Student: The target is VacJ from Halieaceae, possibly just one domain of it, and the binder is a nanobody of 118 residues.

Target sequence: MLNRDLLIVRLKQPFVDWINDSDPYEDSRHTNLESANKDCAAFLIHDFASENIDDWLEQCYLTLFEEVLEQWYVDESLWPKDRDLKLFKAWCEIEMHGVIIDLVMDPLLDTDFEDI

Starting nanobody: QVQLVESGGGLVQAGGSLRLSCAASRSSLGIDRMGWYRQAPGKQRELVADISRLGITNYADSVKGRFTIARDNAKNTAYLQMNSLKPEDTAVYYCNAAGAFKPSVGLWGQGTQVTVSS

Here is the predicted structure of the unmutated complex.
Amino acid sequence: MLNRDLLIVRLKQPFVDWINDSDPYEDSRHTNLESANKDCAAFLIHDFASENIDDWLEQCYLTLFEEVLEQWYVDESLWPKDRDLKLFKAWCEIEMHGVIIDLVMDPLLDTDFEDI
Amino acid sequence: QVQLVESGGGLVQAGGSLRLSCAASRSSLGIDRMGWYRQAPGKQRELVADISRLGITNYADSVKGRFTIARDNAKNTAYLQMNSLKPEDTAVYYCNAAGAFKPSVGLWGQGTQVTVSS
């Protein structure tokens, strides 16, 4: 049992609309809710954050929002400009899971450092 | 905003070598692919080489065997080693970095002139 909870960011229709609207190539503008949510961003957070998730989200929503935006478009000029909590909640939904089981005996590592 | 800092271009005689570098201004989990495109005057921009986060490379046929792309994820930097340069390699070389979900829509560097004289 990890001392972490899993937070998943699911995308709502306005986010999906933005994905397609931001793509300059018209024949690649076919993302929908189902396809966008097949491989959602997942975040490990402190298990105590789940007890006060609304308060935690008020402090941390921008980190989640920007990470998910960047996974679609690295070019920040394409991102929505007024990235407040209201916009995050309109574009995204969070899903919490407390049972996380690591079947790998080795310590977790940041894969960015292992790709070399 | 992640920025791409390019270096290493210049003028070289045919048969010579150059090494291009492209550094991302910060670590970014969103960048999956880094590489170079090139554009000669009056021509369309074409892929030269790219490399994924996992080290999987792709090369244009015209540069296979002469160019080698590599990536140092700890430094957020890609390198293009260009050997056996030919006058037809003369172009502006643009670094590109793209995310996993829309690899066709990337961030571009300002470009680096490479000139190969005969």

Where does the nanobody sit?

Tutor: On an acidic patch of helices and loops, including the target's D23 to Y25, E67 to E76, and D112. The binder's R26 pairs with the target's E70 and E76, its R53 with D112, and its K102 with D23. Its F101 lies against the target's Q71 and W72, and its L107 against V74 and D75.

Numbering runs sequentially along each chain, not by an antibody scheme. All structures and binding changes here come from computer prediction, not from lab measurement.

Student: What does V105G, in CDR3, do?

Tutor: Predicted binding is stronger. Valine rested against the target's P24, Y25 and Y73, whereas glycine only grazes W72, Y73 and V74. Elsewhere, the binder's L29 and A100 gain backbone hydrogen bonds to the target's Q71, and F101 reaches its D39. Removing the side chain may let the loop settle better. This candidate becomes the template, the design that further changes build on.

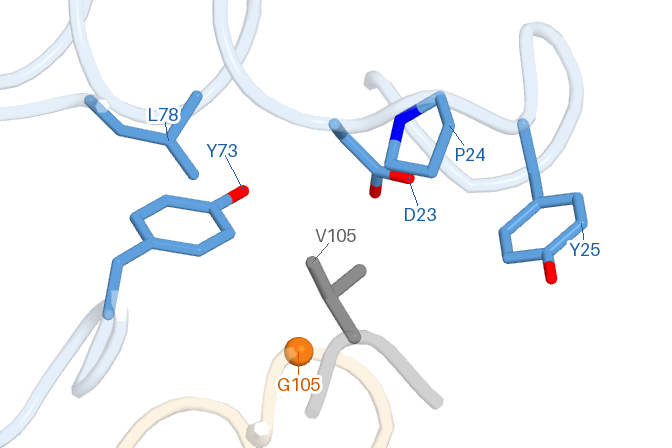
V105G near the target's P24, Y25 and Y73, with the old side chain gray, the new one orange and target residues blue. These views use one predicted model apiece and draw its polar contacts as dashes; the discussion ignores those that don't recur across predictions.

Student: And G105P, at the same position?

Tutor: That weakens predicted binding, and the nanobody can no longer be placed reliably. Proline restricts the backbone and has no amide hydrogen to donate, so it may not suit the shape glycine allows. The template keeps G105.

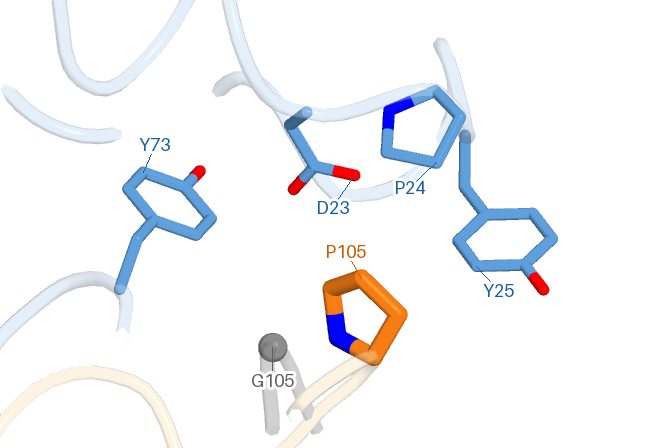
G105P beside the target's D23, P24, Y25 and Y73.

Student: How about F101K, also in CDR3?

Tutor: It gives stronger predicted binding. Phenylalanine lay against the target's D39, C40, A41, Q71 and W72. Lysine keeps the contacts with Q71 and W72, including a backbone hydrogen bond to Q71, and adds a salt bridge and a hydrogen bond to D39. Its long chain can probably stand in for the ring while its charged tip meets the acid.

The binder's L29 and A100 lose their bonds to Q71, but G105 gains a backbone hydrogen bond with the target's V74. F101K joins the template.

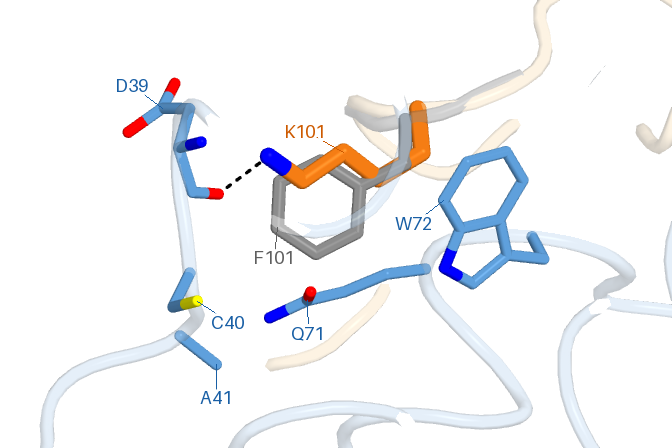
F101K among the target's D39, C40, A41, Q71 and W72.

Student: What about G30M/L107F, in CDR1 and CDR3?

Tutor: Predicted binding is much weaker, with no dependable placement. In the template, G30's backbone bonds to the target's E67, and L107 rests on V74 and D75. Both replacements add bulk and might crowd the interface, but their effects can't be separated. Neither is kept.

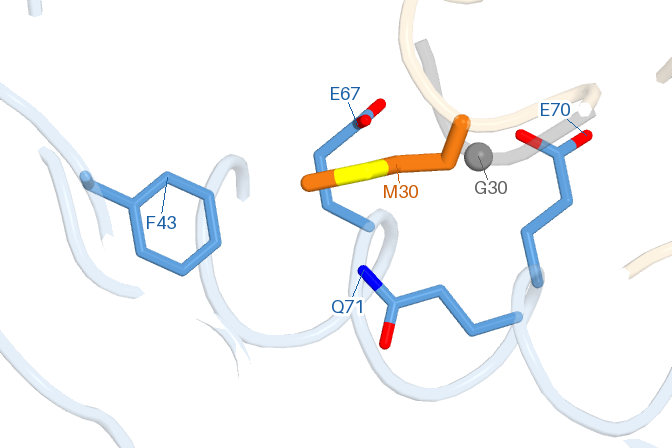
G30M near the target's E67, E70 and Q71, with the variant laid onto the earlier design's pose.

Student: What happens with G105K?

Tutor: It is predicted to bind far more weakly, and the arrangement of the complex becomes uncertain. A positive charge might seem suited to an acidic target, but glycine brings the backbone close enough to bond with the target's V74, and there may be no room for a long side chain. The template stands.

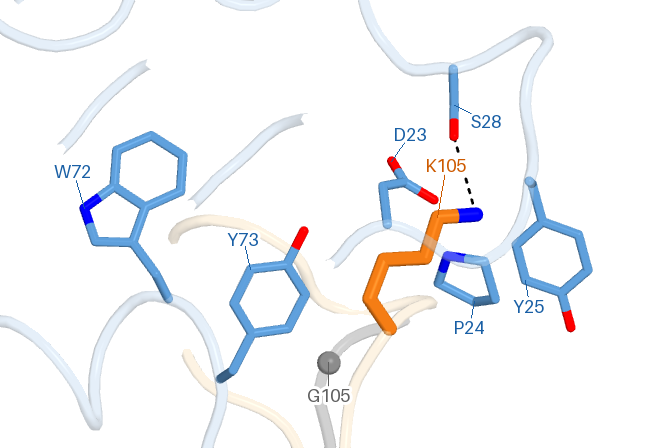
G105K beside the target's D23, P24, Y25, W72 and Y73.

Student: And L107W?

Tutor: Weaker predicted binding. Tryptophan covers the target's V74 and D75, just as leucine did. The binder's A100, K102 and S104 gain contacts, but its Q1 loses its hold on the target's E76. The larger ring may displace the nanobody's N-terminus without finding a new partner itself. Leucine stays.

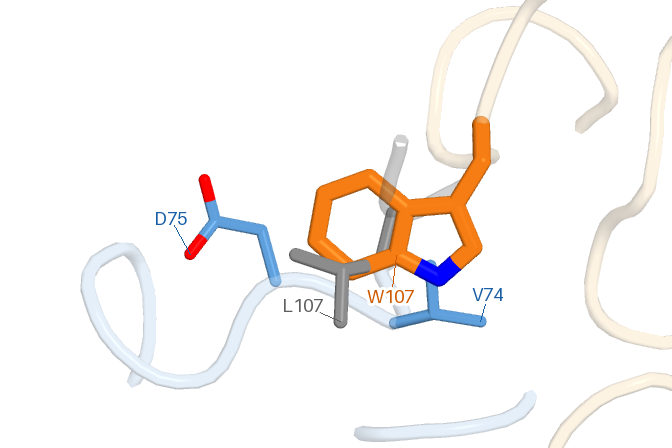
L107W next to the target's V74 and D75.

Student: How does G106W fare, in CDR3?

Tutor: Predicted binding weakens sharply. Glycine only brushed the target's V74, and tryptophan merely skims Y25 and D75. Over in CDR2, R53 loses its salt bridge to the target's D112. The ring seems to disturb the fit while burying little, and it is not carried forward.

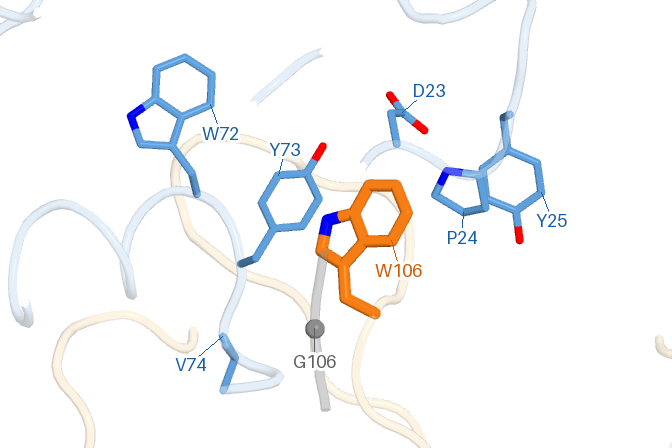
G106W with the target's Y25, W72, Y73 and V74.

Student: What about R53D/L107W, in CDR2 and CDR3?

Tutor: The pair makes predicted binding much weaker, and no trustworthy pose emerges. L107W alone was less damaging, so R53D probably adds to the harm. That makes chemical sense: arginine formed a salt bridge with the target's D112, which aspartate would repel. The template is unchanged.

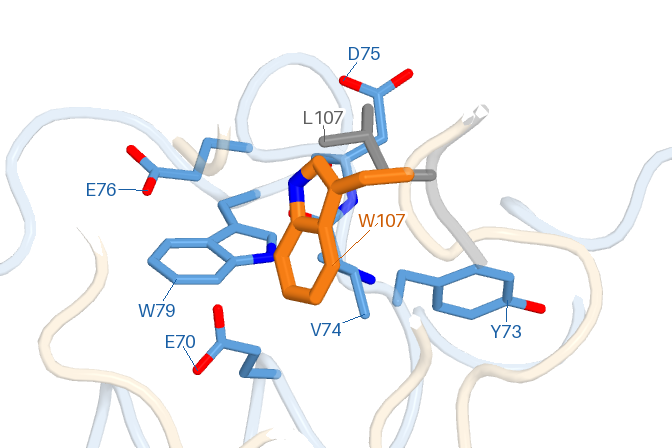
L107W near the target's V74, D75 and E76, with the variant laid onto the earlier design's pose.

Student: And G105T?

Tutor: Binding is predicted to be weaker. Threonine touches the target's P24, but the backbone bond to V74 goes. The binder's G30 also loses its bond to E67, and K102 fits less closely against D23. Even a modest side chain appears to hold the loop out of place, so glycine remains.

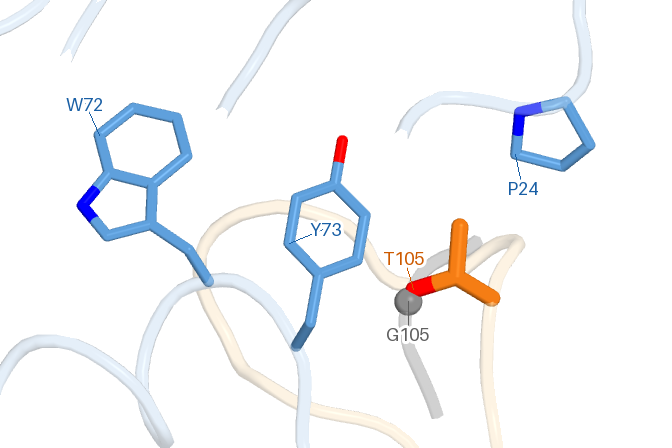
G105T beside the target's P24, W72 and Y73.

Student: What does the binder's S28R do in CDR1?

Tutor: Predicted binding is essentially unchanged. Serine hydrogen-bonded to the target's E70, while arginine forms salt bridges with E70 and E76. The binder's R26 already pairs with those acids, so another arginine may add little, and K102 loses its bond to the backbone of the target's own S28. The template keeps serine.

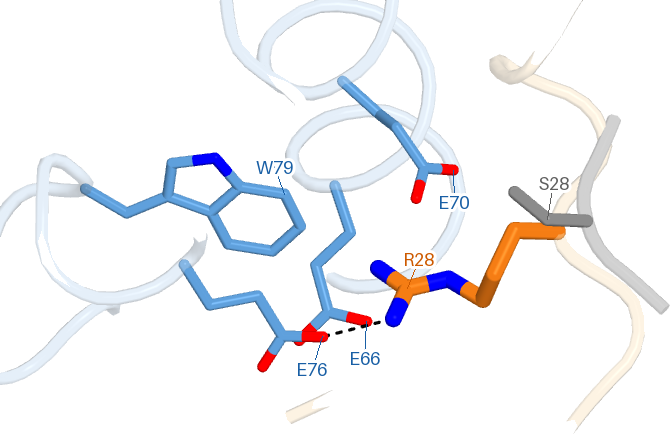
S28R among the target's E66, E70, E76 and W79.

Student: How about L29V/G30N, both in CDR1?

Tutor: Together they weaken predicted binding. Leucine lay against the target's E67 and F113, but the shorter valine finds no lasting partner. Asparagine rests on E70 in place of glycine's backbone bond to E67. In CDR3, K102 reaches the target's I19, while G105 loses its bond to V74. Either change could be responsible, and both are dropped.

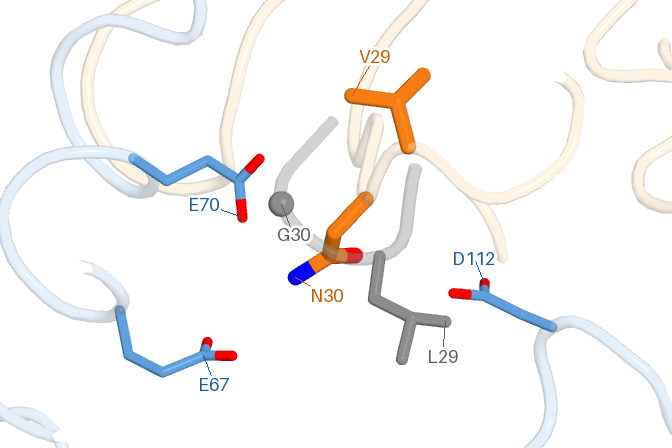
L29V/G30N near the target's E67, E70 and D112, with the old binder laid onto the new pose.

Student: And G30H/G105L?

Tutor: Predicted binding is far weaker, and the nanobody's position is unresolved. Both glycines made backbone bonds to the target, G30 with E67 and G105 with V74. Crowding by leucine would fit the other results at 105, though histidine's share is unknown. The template retains both glycines.

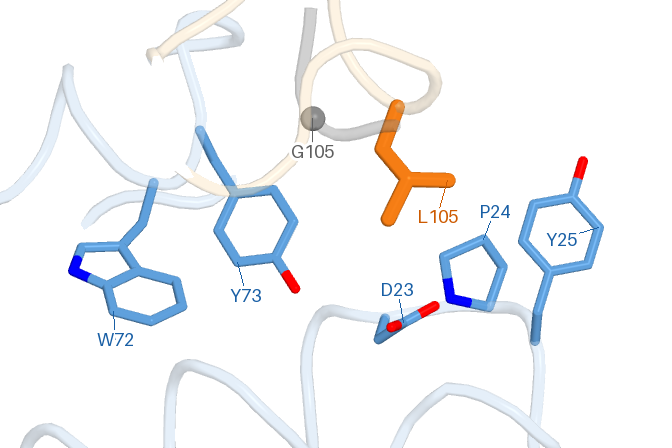
G105L beside the target's P24, Y25, W72 and Y73.

Student: What comes of L29I/K102P, in CDR1 and CDR3?

Tutor: Much weaker predicted binding, without a credible pose. K102 formed a salt bridge with the target's D23, bonded to the backbone of its S28 and lay along W72 and Y73. Proline has neither that charge nor that reach. It is a plausible cause, but isoleucine also alters the side chain that met the target's E67 and F113. Neither change is adopted.

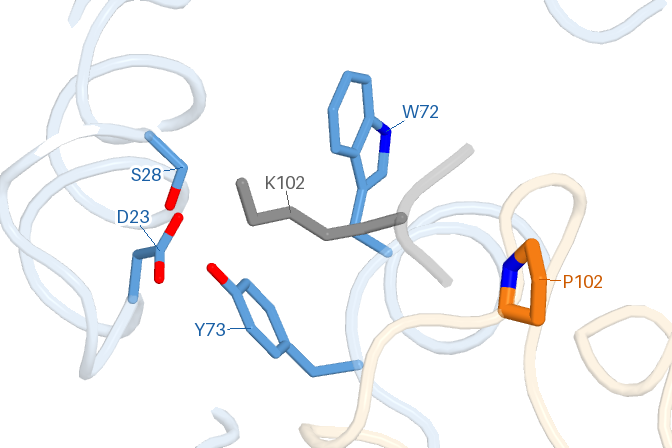
K102P near the target's D23, S28, W72 and Y73, with the variant laid onto the earlier design's pose.

Student: What about S104G, in CDR3?

Tutor: The prediction is for weaker binding. Serine only lightly touched the target's D23 and Y25, and glycine makes no consistent contact. The binder's A100 regains a backbone bond with Q71, but G30 and G105 lose theirs with E67 and V74. A third consecutive glycine may leave the loop too loose. Serine stays.

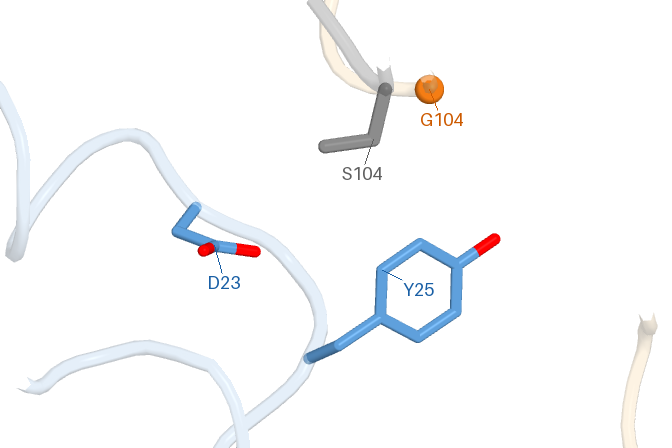
S104G beside the target's D23 and Y25.

Student: And L29S/L54V, in CDR1 and CDR2?

Tutor: Predicted binding is much stronger. Where leucine lay against the target's E67 and F113, serine hydrogen-bonds to E67, and a hydroxyl is a natural partner for that carboxylate. L54 had no persistent contact, and valine just grazes the target's I116.

The pose also shifts. The binder's Q1 gains contacts with the target's V74 and D75, and V2 settles against V74. Meanwhile G30 loses its bond to E67, I31 leaves V74, and K101 loses its backbone bond with Q71. Neither change appears alone, so the credit belongs to the pair, and both enter the template.

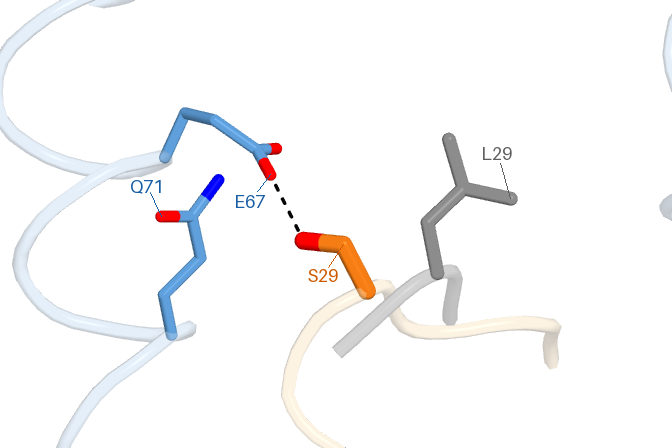
L29S near the target's E67 and Q71, with the old binder laid onto the new pose.

Student: What does G30N do by itself on this template?

Tutor: It makes predicted binding far weaker. Glycine only skimmed the target's E70, Q71 and V74, whereas asparagine hydrogen-bonds to E67 and E70 and presses against E70 and Q71. The binder's I31 and K102 gain contacts too. However, Q1 loses V74 and D75, and S104 leaves P24. The local gains may pull the nanobody out of a better overall fit, though the contacts don't fully explain so large a drop. Glycine is retained.

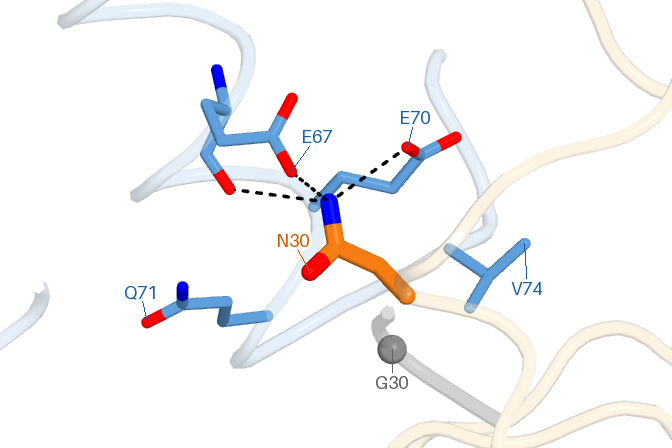
G30N among the target's E67, E70, Q71 and V74.

Student: And G55A/G106Y, in CDR2 and CDR3?

Tutor: Here predicted binding is much weaker. The glycines lightly touched the target's I116 and V74 respectively, and neither replacement keeps a regular contact. The binder's K102 gains the target's Y73, but Q1 and G105 lose their bonds to V74, and S104 leaves P24. Trouble with a ring at 106 would echo G106W, although G55A may contribute. Both are left out.

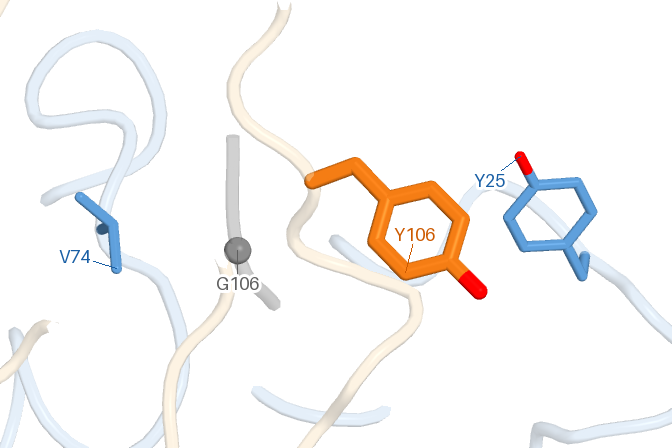
G106Y near the target's Y25 and V74.

Student: Which design comes out best overall?

Tutor: The one carrying L29S/L54V/F101K/V105G. Its predicted binding is much stronger than the starting nanobody's, and its interface is modelled with confidence.

Final sequence: QVQLVESGGGLVQAGGSLRLSCAASRSSSGIDRMGWYRQAPGKQRELVADISRVGITNYADSVKGRFTIARDNAKNTAYLQMNSLKPEDTAVYYCNAAGAKKPSGGLWGQGTQVTVSS

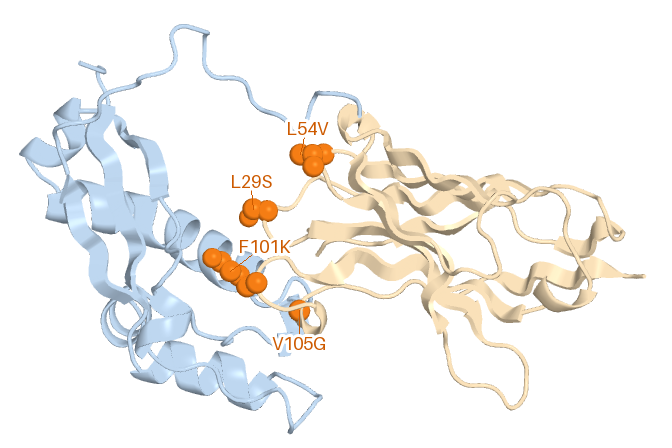
The whole final complex, with the target pale blue, the binder pale orange and side chains that differ from the start as orange spheres.

Student: So what does this target want from a binder?

Tutor: The predictions favor positive side chains placed at particular acids: the binder's R26 at the target's E70 and E76, R53 at D112, K101 at D39, and K102 at D23. The lysines also lay their long chains against the target's W72. Charge alone is not enough, since S28R brings no gain and G105K does harm.

They favor small polar residues at binder positions 29 and 104, where serines bond to the target's E67 and D23, although S29 is supported only together with V54. Around the target's V74, the modelled fit uses the binder's Q1, V2, a medium-sized hydrophobic L107 and the backbone of G105.

They favor glycine at binder positions 30, 105 and 106, and count against rings at 106 or 107, proline in this stretch of CDR3, and an acid facing the target's D112. Above all, they favor keeping the whole interface seated over adding contacts at a single residue.